Substitutions at the interface of a nanobody designed against NT5C

The target is the 5' nucleotidase, deoxy (pyrimidine), type C protein (NT5C) from Micromonosporaceae, or possibly one domain of it: MKPVWLLDVDGVINAFRAGWWHTRPCIVQVWSATDAYDYRIRYEPRLVEAVRAVHHQGLAEVTWCTTWCSDAEALEEALGLPELPRAFTAPVKGADACTAKIEAARRVVASGRPLVWTDDVEVGHHAGECADWTAAGKALTIAPDESRGLRPGQVRRILAFLTGEPAPPFRAGGRAPRHVA

The starting binder is a nanobody (VHH) of 124 residues: QVQLVESVGGLVQPGDSLRLSCAASGPYFSRLDMAWFRQVPGKEREFVSHITLHGSAFYADSVEGRFTISRDSAKRTVYLQMNTLAPEDTAAYYCAARFHNGGYSTHERLYGSWGQGTLVTVSS

In silico complex, binder last:
């Protein structure tokens, strides 16, 4: 069964120090119709490149699992990502988003599909379930440092989980590893 | 569904310190960013300080170095320690909360929950 990667935005892609190896992150402005606010998104382009590669190679169904789901089109355009599935389509905020995120993760595991779950907040709040899933070989769950987002080593762990093979290291100033791209 | 209740403020003299607290109800404190805003009557509400669920703190320039924001997860409470108070710090102080969203935008529209406010007066 094709794995599902439940992907959050804030604290995962969007992070103040997102640039790998102390580089400056790329910065874009993204209008959220849901919040009526123009957000400044800071991101590492090699992370976005890796997400795009996972999607295009069919290594996982990369699925937005984020309050950005209702504004995902604007985010996709700004980041140069294709249209990705959303774990939920109606605007979901606050406590409802917290519930929707864990329910999405549980649905993936219950379906028998391998889960990758990257969320700086919710993975930690469900650490017991995540540990059970990981011990059973059903999931890889990562809570990135909110100030940095996903880092090269964490992306390599994701790629290794999805492919069943070790991922080559990312190079400073380079592209995503070739066997991913 | 997050309810916020600020401590009673006070009347103090210039140079004094005062500590405000804000208790949050409900099960979601560990997912919330917390902030303090203040408002002088007839003026726009102004940002004072923000603390993320992870403990990262941010301050308005006018209070940095004098005010400290902190949080206590066990008590579901955020604090604002205000030192070296001056008459220009006189305002209604509001506790605010939002679910964590990356932590660096502090415009008041981004906070979904607000306390009723507490008055701090610094006499001349």
């Amino acid at each position: 069964m094709k794995p599902v990667w439940l992907l959050d935005v804030d604290g995962v892609i969007n992070a103040f120090r997102a640039g790998w190896w102390h580089t400056r992150p790329c910065i874009v402005q993204v209008w959220s119709a849901t919040d009526a606010y123009d957000y400044r998104i800071r991101y590492e382009p090699r992370l976005v490149e890796a997400v795009r590669a996972v999607h295009h190679q069919g290594l996982a169904e990369v699925t937005w699992c984020t309050t950005w789901c209702s504004d995902a089109e604007a985010l996709e355009e700004a980041l140069g990502l294709p249209e990705l599935p959303r774990a939920f389509t109606a605007p979901v905020k606050g406590a409802d988003a917290c519930t929707a995120k864990i329910e999405a993760a549980r649905r993936v595991v219950a379906s028998g599909r391998p889960l990758v779950w990257t969320d700086d907040v919710e993975v930690g709040h469900h650490a017991g379930e995540c540990a059970d899933w990981t011990a059973a070989g059903k999931a890889l769950t990562i809570a990135p440092d909110e100030s940095r987002g996903l880092r090269p080593g964490q992306v390599r762990r994701i790629l290794a989980f999805l492919t069943g093979e070790p991922a080559p290291p990312f190079r400073a100033g380079g592209r995503a590893p070739r066997h991913v791209a | 569904q997050v309810q916020l209740v600020e401590s009673v403020g006070g009347l103090v003299q210039p140079g004094d310190s005062l500590r405000l607290s804000c208790a949050a109800s409900g099960p979601y404190f560990s997912r919330l960013d917390m902030a303090w805003f203040r408002q002088v009557p007839g003026k726009e509400r102004e940002f004072v300080s923000h603390i993320t669920l992870h403990g990262s703190a941010f301050y308005a320039d006018s209070v940095e170095g004098r005010f400290t924001i902190s949080r206590d997860s066990a008590k579901r409470t955020v604090y604002l320690q205000m030192n070296t108070l001056a008459p220009e710090d006189t305002a209604a102080y509001y506790c605010a909360a939002r679910f964590h969203n990356g932590g660096y935008s502090t415009h008041e529209r981004l906070y979904g929950s607000w306390g009723q406010g507490t008055l701090v007066t610094v006499s001349s």

The site includes the target's acidic D10, D35, D120, E122 and E146, its aromatic F16, Y37, Y39 and W68, and a helical surface bearing A95, C98, V121 and H125. Numbering is sequential along each chain and follows no antibody scheme, and residues below belong to the binder unless assigned to the target. Every structure, and every gain, loss or lack of change in binding, is a computational estimate rather than a measurement. Each design modifies the running best, initially the starting binder.

(1) Y28N/R31S alters CDR1, where Y28 rests on target A95, while R31 lies against target C98 and H125 and forms a salt bridge with target E122. The predicted verdict is a severely impaired binder, and the design is dropped. No reliable bound arrangement emerges. Smaller polar side chains may cover the helical surface poorly, but neither substitution can be blamed individually.

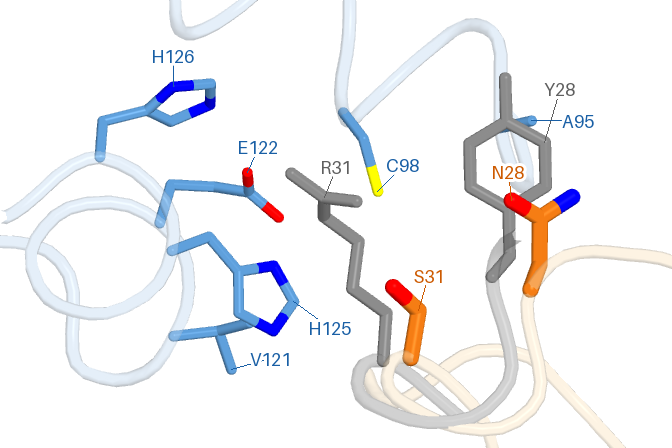
Y28N/R31S near target A95, C98, E122 and H125, with old side chains in gray, new ones in orange and target residues in blue. These views use one predicted model apiece and draw its polar contacts as dashes; the text follows the consensus of the predictions, so the two can differ.

(2) R31Y replaces the arginine that pairs with target E122 and touches target C98 and H125. Set against the running best, the computed affinity comes out about even, and R31 stays. The tyrosine hydrogen-bonds to target E122 and covers target C98, V121 and H125, although F99 loses target C98. The charge therefore seems dispensable when another large side chain supplies packing and a polar partner.

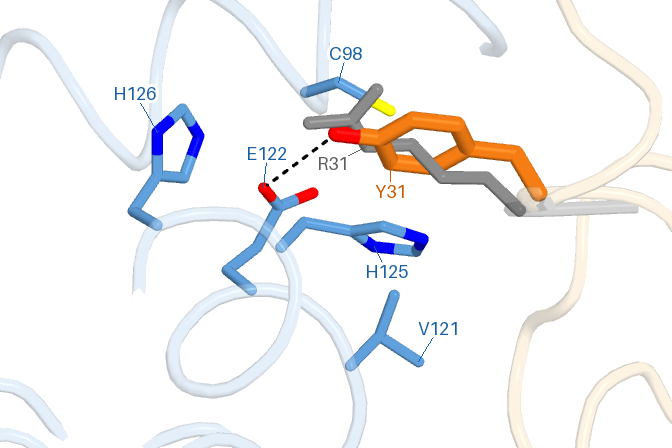
R31Y beside target C98, V121, E122 and H125.

(3) Y28I/H100I/L110Y changes the CDR1 contact with target A95 and two CDR3 residues. H100 touches target V121 and hydrogen-bonds to target E146, while L110 lies against target Y37 and Y39. Once these substitutions are made, the binder is expected to grip far more loosely than the running best, and they are discarded. The complex cannot be modelled with confidence. Isoleucine cannot reproduce the histidine's hydrogen bond, though that is only one possible cause.

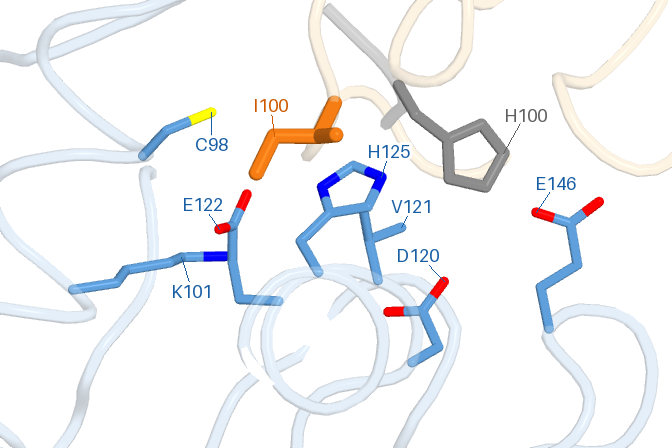
H100I among target D120, V121, E122 and E146.

(4) H107V replaces a CDR3 histidine that leans on target Y37. In the prediction it seems to help binding, and the design becomes the running best. Valine keeps the contact, and S105 gains a hydrogen bond to the same tyrosine. A compact nonpolar side chain plausibly suits the ring and lets the neighbouring loop settle.

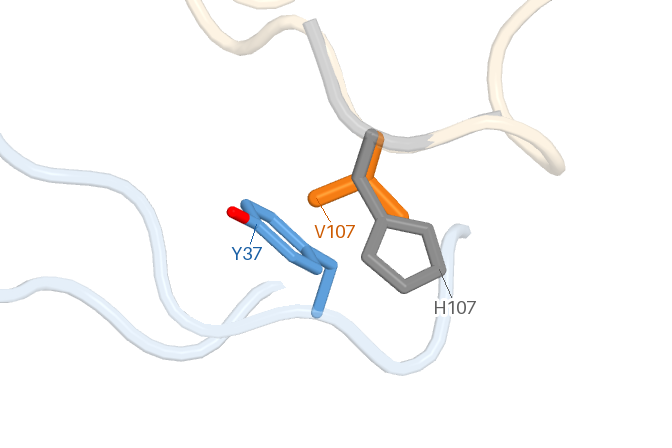
H107V beside target Y37.

(5) N101R/Y104G alters CDR3, where N101 touches target T67, and Y104 covers target A15 and F16 and hydrogen-bonds to the backbone of target E146. The modelled association is weaker than in the running best, which stands. R101 forms salt bridges with target D10 and D35 and lies against target Y39 and W68, but G104 makes no lasting contact and H100 leaves target V121. Losing the tyrosine's contacts probably costs more than the arginine recovers.

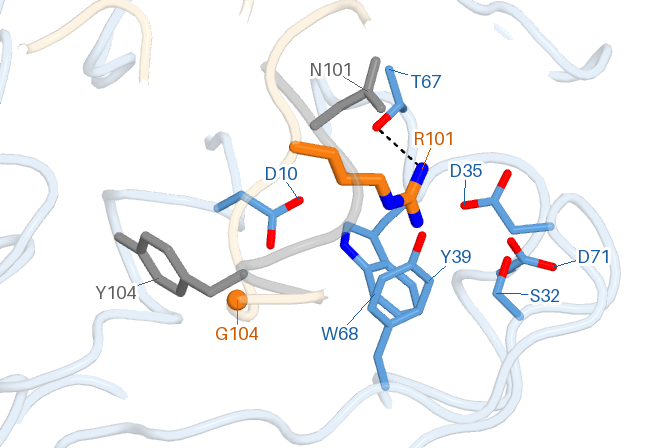
N101R/Y104G with target D10, D35, Y39, T67 and W68.

(6) N101R/G102I again replaces the asparagine beside target T67, together with a CDR3 glycine that only grazes target D10 and Y39. The computed verdict is an impaired binder, which is not kept. I102 reaches target D10, N14, F16 and E146, and R101 pairs with target D35 but not target D10. Meanwhile Y104 loses target A15, H100 loses target V121, and S56 loses its hydrogen bond to target E146. The enlarged loop may be overcrowded.

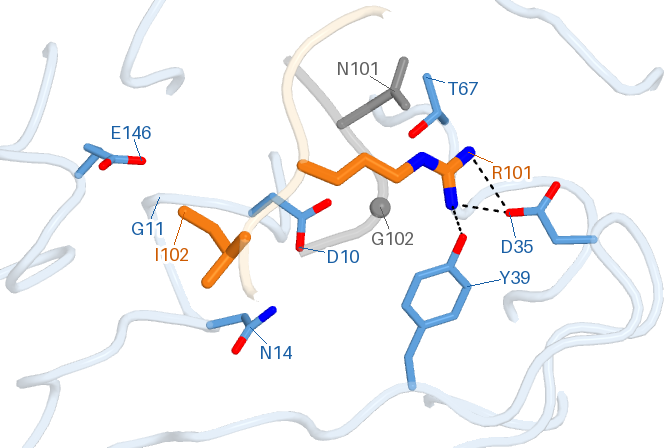
N101R/G102I with target D10, N14, D35, Y39 and E146.

(7) S105I/R109K changes two CDR3 residues that touch target Y37. S105 also hydrogen-bonds to that tyrosine, and R109 to the backbone of target D35 and A36. The predicted affinity comes out behind that of the running best, so neither is retained. I105 finds no stable partner, and K109 loses the bond to target D35. H100 and Y104 gain contacts, but in CDR2, T52 and H54 lose their hydrogen bonds to target E146 and D120 respectively. The loss of polar anchors is a likely cause.

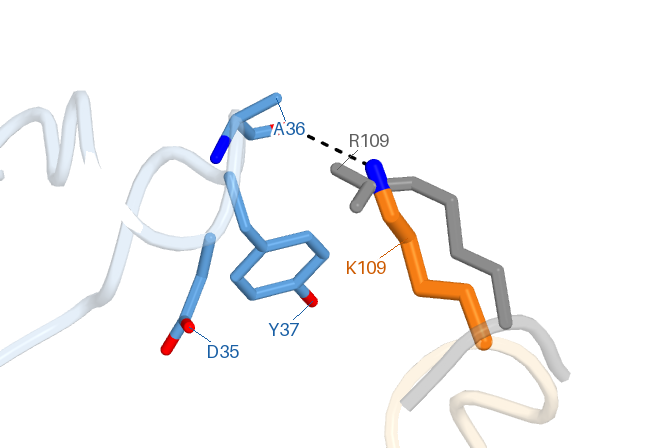
R109K beside target D35, A36 and Y37.

(8) N101R/G102I/Y104G replaces the asparagine on target T67, the glycine near target D10 and Y39, and the tyrosine on target A15, F16 and E146. With these made, the binder is predicted to grip more tightly, and it becomes the running best. R101 bridges target D10 and D35, lies against target Y39 and W68, and hydrogen-bonds to the side chain and backbone of target T67. I102 fits against target D10, N14 and F16, while G104 scarcely reaches the target. Some contacts lapse, including the S105 hydrogen bond.

Designs 5 and 6 each lack one of these substitutions, so G102I and Y104G appear to depend on each other. Isoleucine may take over the surface around target F16, while removing the tyrosine gives the loop the room or flexibility to seat R101 fully.

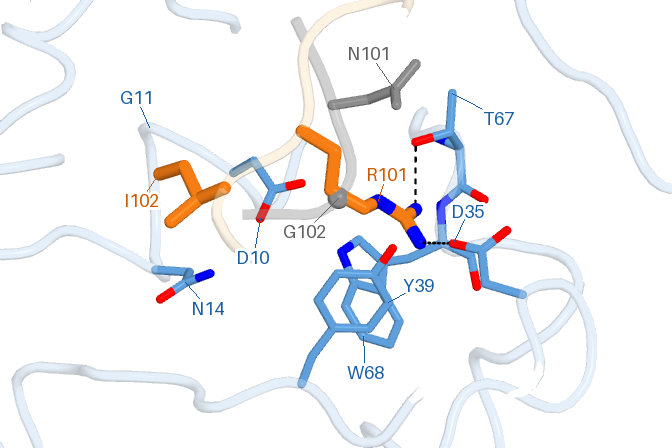
N101R/G102I with target D10, N14, D35, T67 and W68.

(9) L53Y/L110P replaces a CDR2 leucine on target V121 and a CDR3 leucine on target Y37. By computation the pair seems to hurt binding greatly, and it is rejected. No trustworthy placement is found, so contacts cannot explain the result. Proline could distort CDR3, or tyrosine could be too bulky at position 53.

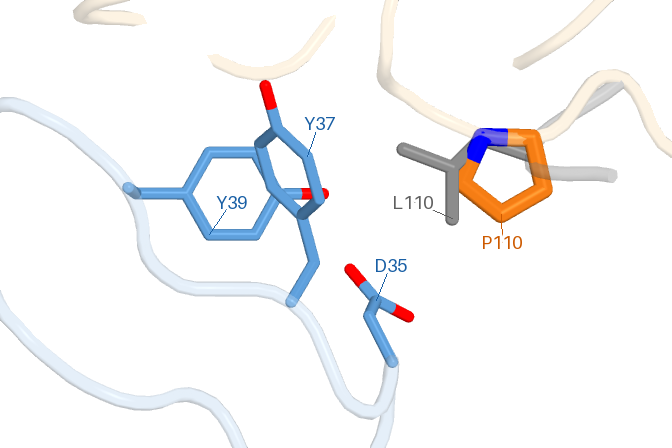
L110P laid onto the earlier design's pose, near target D35, Y37 and Y39.

(10) S30G/S56T changes a CDR1 serine that hydrogen-bonds to target H125 and a CDR2 serine that only brushes target E146. The modelled association is stronger, and this design becomes the running best. G30 bonds to target H125 through its backbone, and T56 hydrogen-bonds to target E146. R31 also gains packing against target E122, and T52 against target E146. Branched threonine may hold its hydroxyl more steadily and glycine may let CDR1 sit closer, but their contributions cannot be separated.

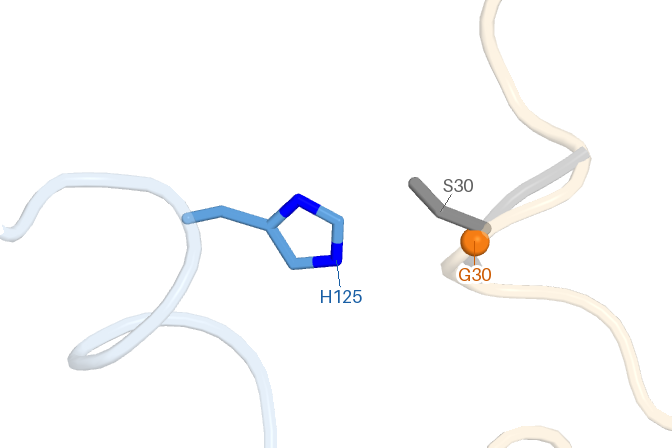
S30G beside target H125.

(11) L53I/I102V alters the leucine on target V121 and the isoleucine on target D10, N14 and F16. The predicted verdict is a poorer binder, and the running best stands. I53 still touches target V121, but V102 no longer reaches target F16, and H100 loses its hydrogen bond to target E146. Valine may be too short, although the altered branching at position 53 could also contribute.

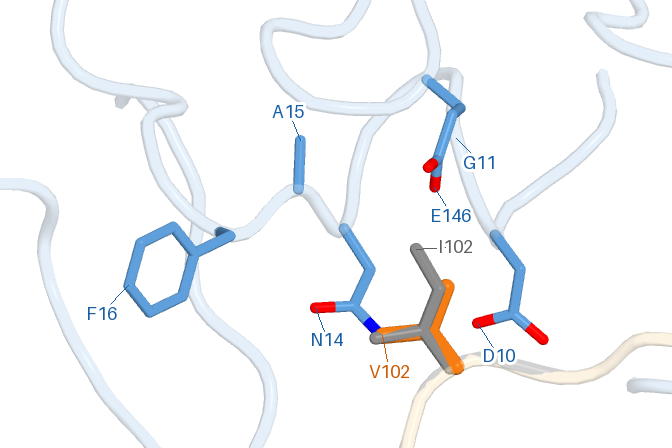
I102V among target D10, N14, F16 and E146.

(12) I102F alone replaces the isoleucine lying against target D10, N14 and F16. Its computed affinity comes out behind that of the running best, so isoleucine stays. The ring touches target D10, G11, N14, A15 and E146 but misses target F16. F58 also loses target F16, and T52 its packing on target E146. Shape apparently matters more here than the breadth of contact.

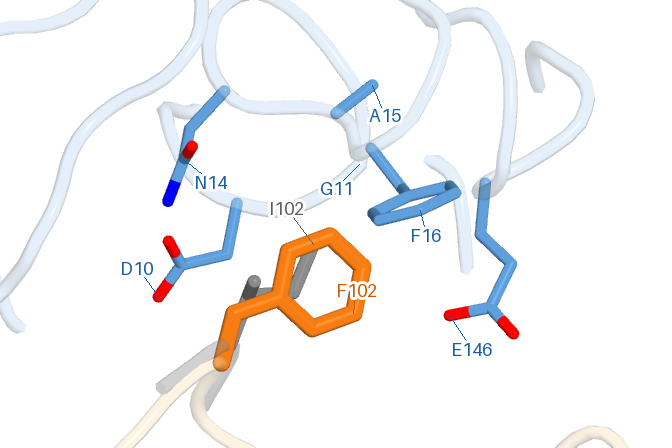
I102F among target D10, G11, N14, A15, F16 and E146.

(13) R101G removes the side chain that engages target D10, D35, Y39, T67 and W68. Once it is made, the binder is expected to hold the target far more loosely, and R101 is kept. Glycine merely skims target D10 and T67, and I102 shifts from target D10, N14 and F16 to target Y39. New hydrogen bonds from H100 and S105 do not compensate. The arginine probably both complements the acidic pocket and positions its neighbour.

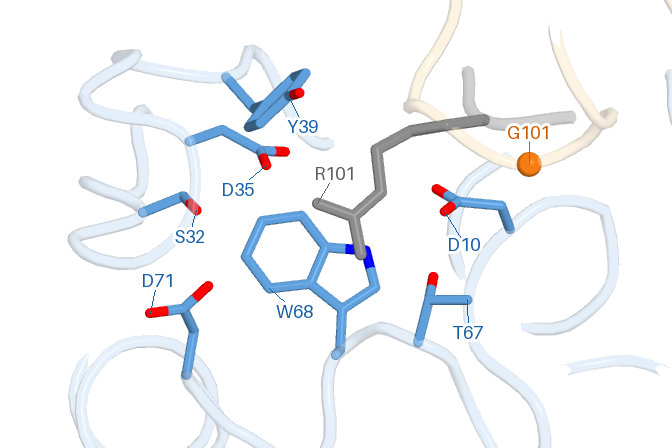
R101G with target D10, D35, Y39, T67 and W68.

(14) Y28L/I102H changes the tyrosine on target A95 and the isoleucine on target D10, N14 and F16. In the model the pair seems to harm binding severely, and it is set aside. H102 hydrogen-bonds to target D10, N14 and E146 but gives up target F16. L28 keeps target A95, yet F99 loses target A95 and C98. The new polar bonds seemingly fail to replace nonpolar packing, though either substitution could be responsible.

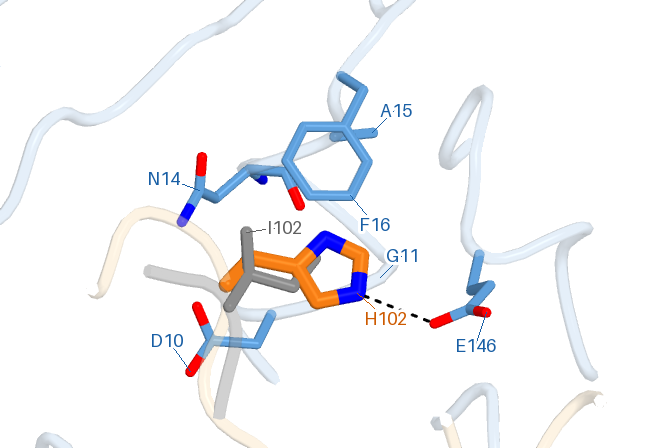
I102H among target D10, N14, F16 and E146.

(15) Y28H exchanges the ring that rests on target A95. The predicted association is about as strong as in the running best, which is retained. Histidine makes the same contact, suggesting that a smaller aromatic ring suffices.

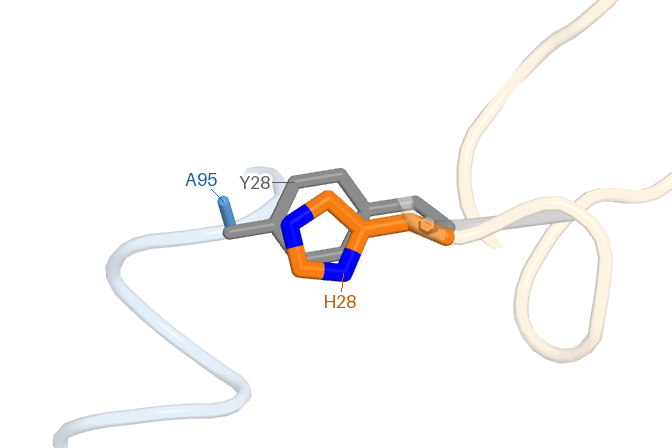
Y28H beside target A95.

The overall best is design 10, which carries S30G/S56T/N101R/G102I/Y104G/H107V. Its interface is modelled with confidence, and it is predicted to bind far better than the starting binder. Its sequence is: QVQLVESVGGLVQPGDSLRLSCAASGPYFGRLDMAWFRQVPGKEREFVSHITLHGTAFYADSVEGRFTISRDSAKRTVYLQMNTLAPEDTAAYYCAARFHRIGGSTVERLYGSWGQGTLVTVSS

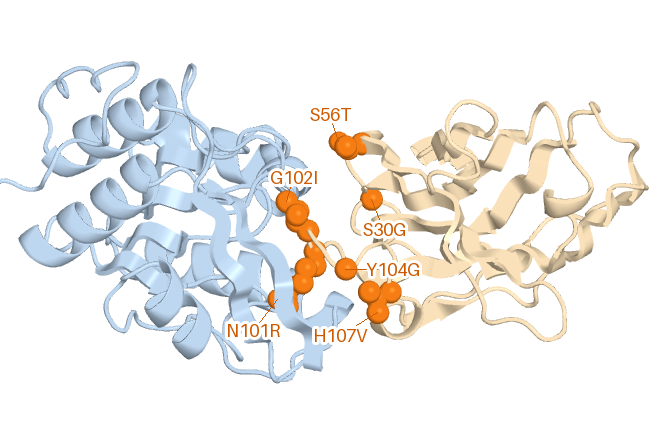
The whole final complex, with the target in pale blue, the binder in pale orange and side chains that differ from the start as orange spheres.

Against this target, the predictions favor a CDR3 anchored by arginine at position 101, whose long cationic side chain reaches target D10 and D35. Its benefit appears in combination with isoleucine at 102, against target F16, and glycine at 104. Around target Y37, they favor valine over histidine at 107, with L110 alongside and R109 bonding to the target backbone. Hydrogen-bond donors meet the other acids, with T52, T56 and H100 at target E146 and H54 at target D120. The helical surface is covered by L53, F99, the backbone of G30, tyrosine or histidine at 28, and arginine or tyrosine at 31.

The predictions disfavor removing the R101 side chain, placing phenylalanine at 102, and enlarging 101 and 102 while Y104 remains. Valine or histidine at 102, nonaromatic residues at 28, and replacements for L53, H100, R109 or L110 also warrant caution, although these appear only alongside other substitutions. Neighbouring CDR3 substitutions are best judged together, since those that lower predicted affinity in pairs can raise it as a trio.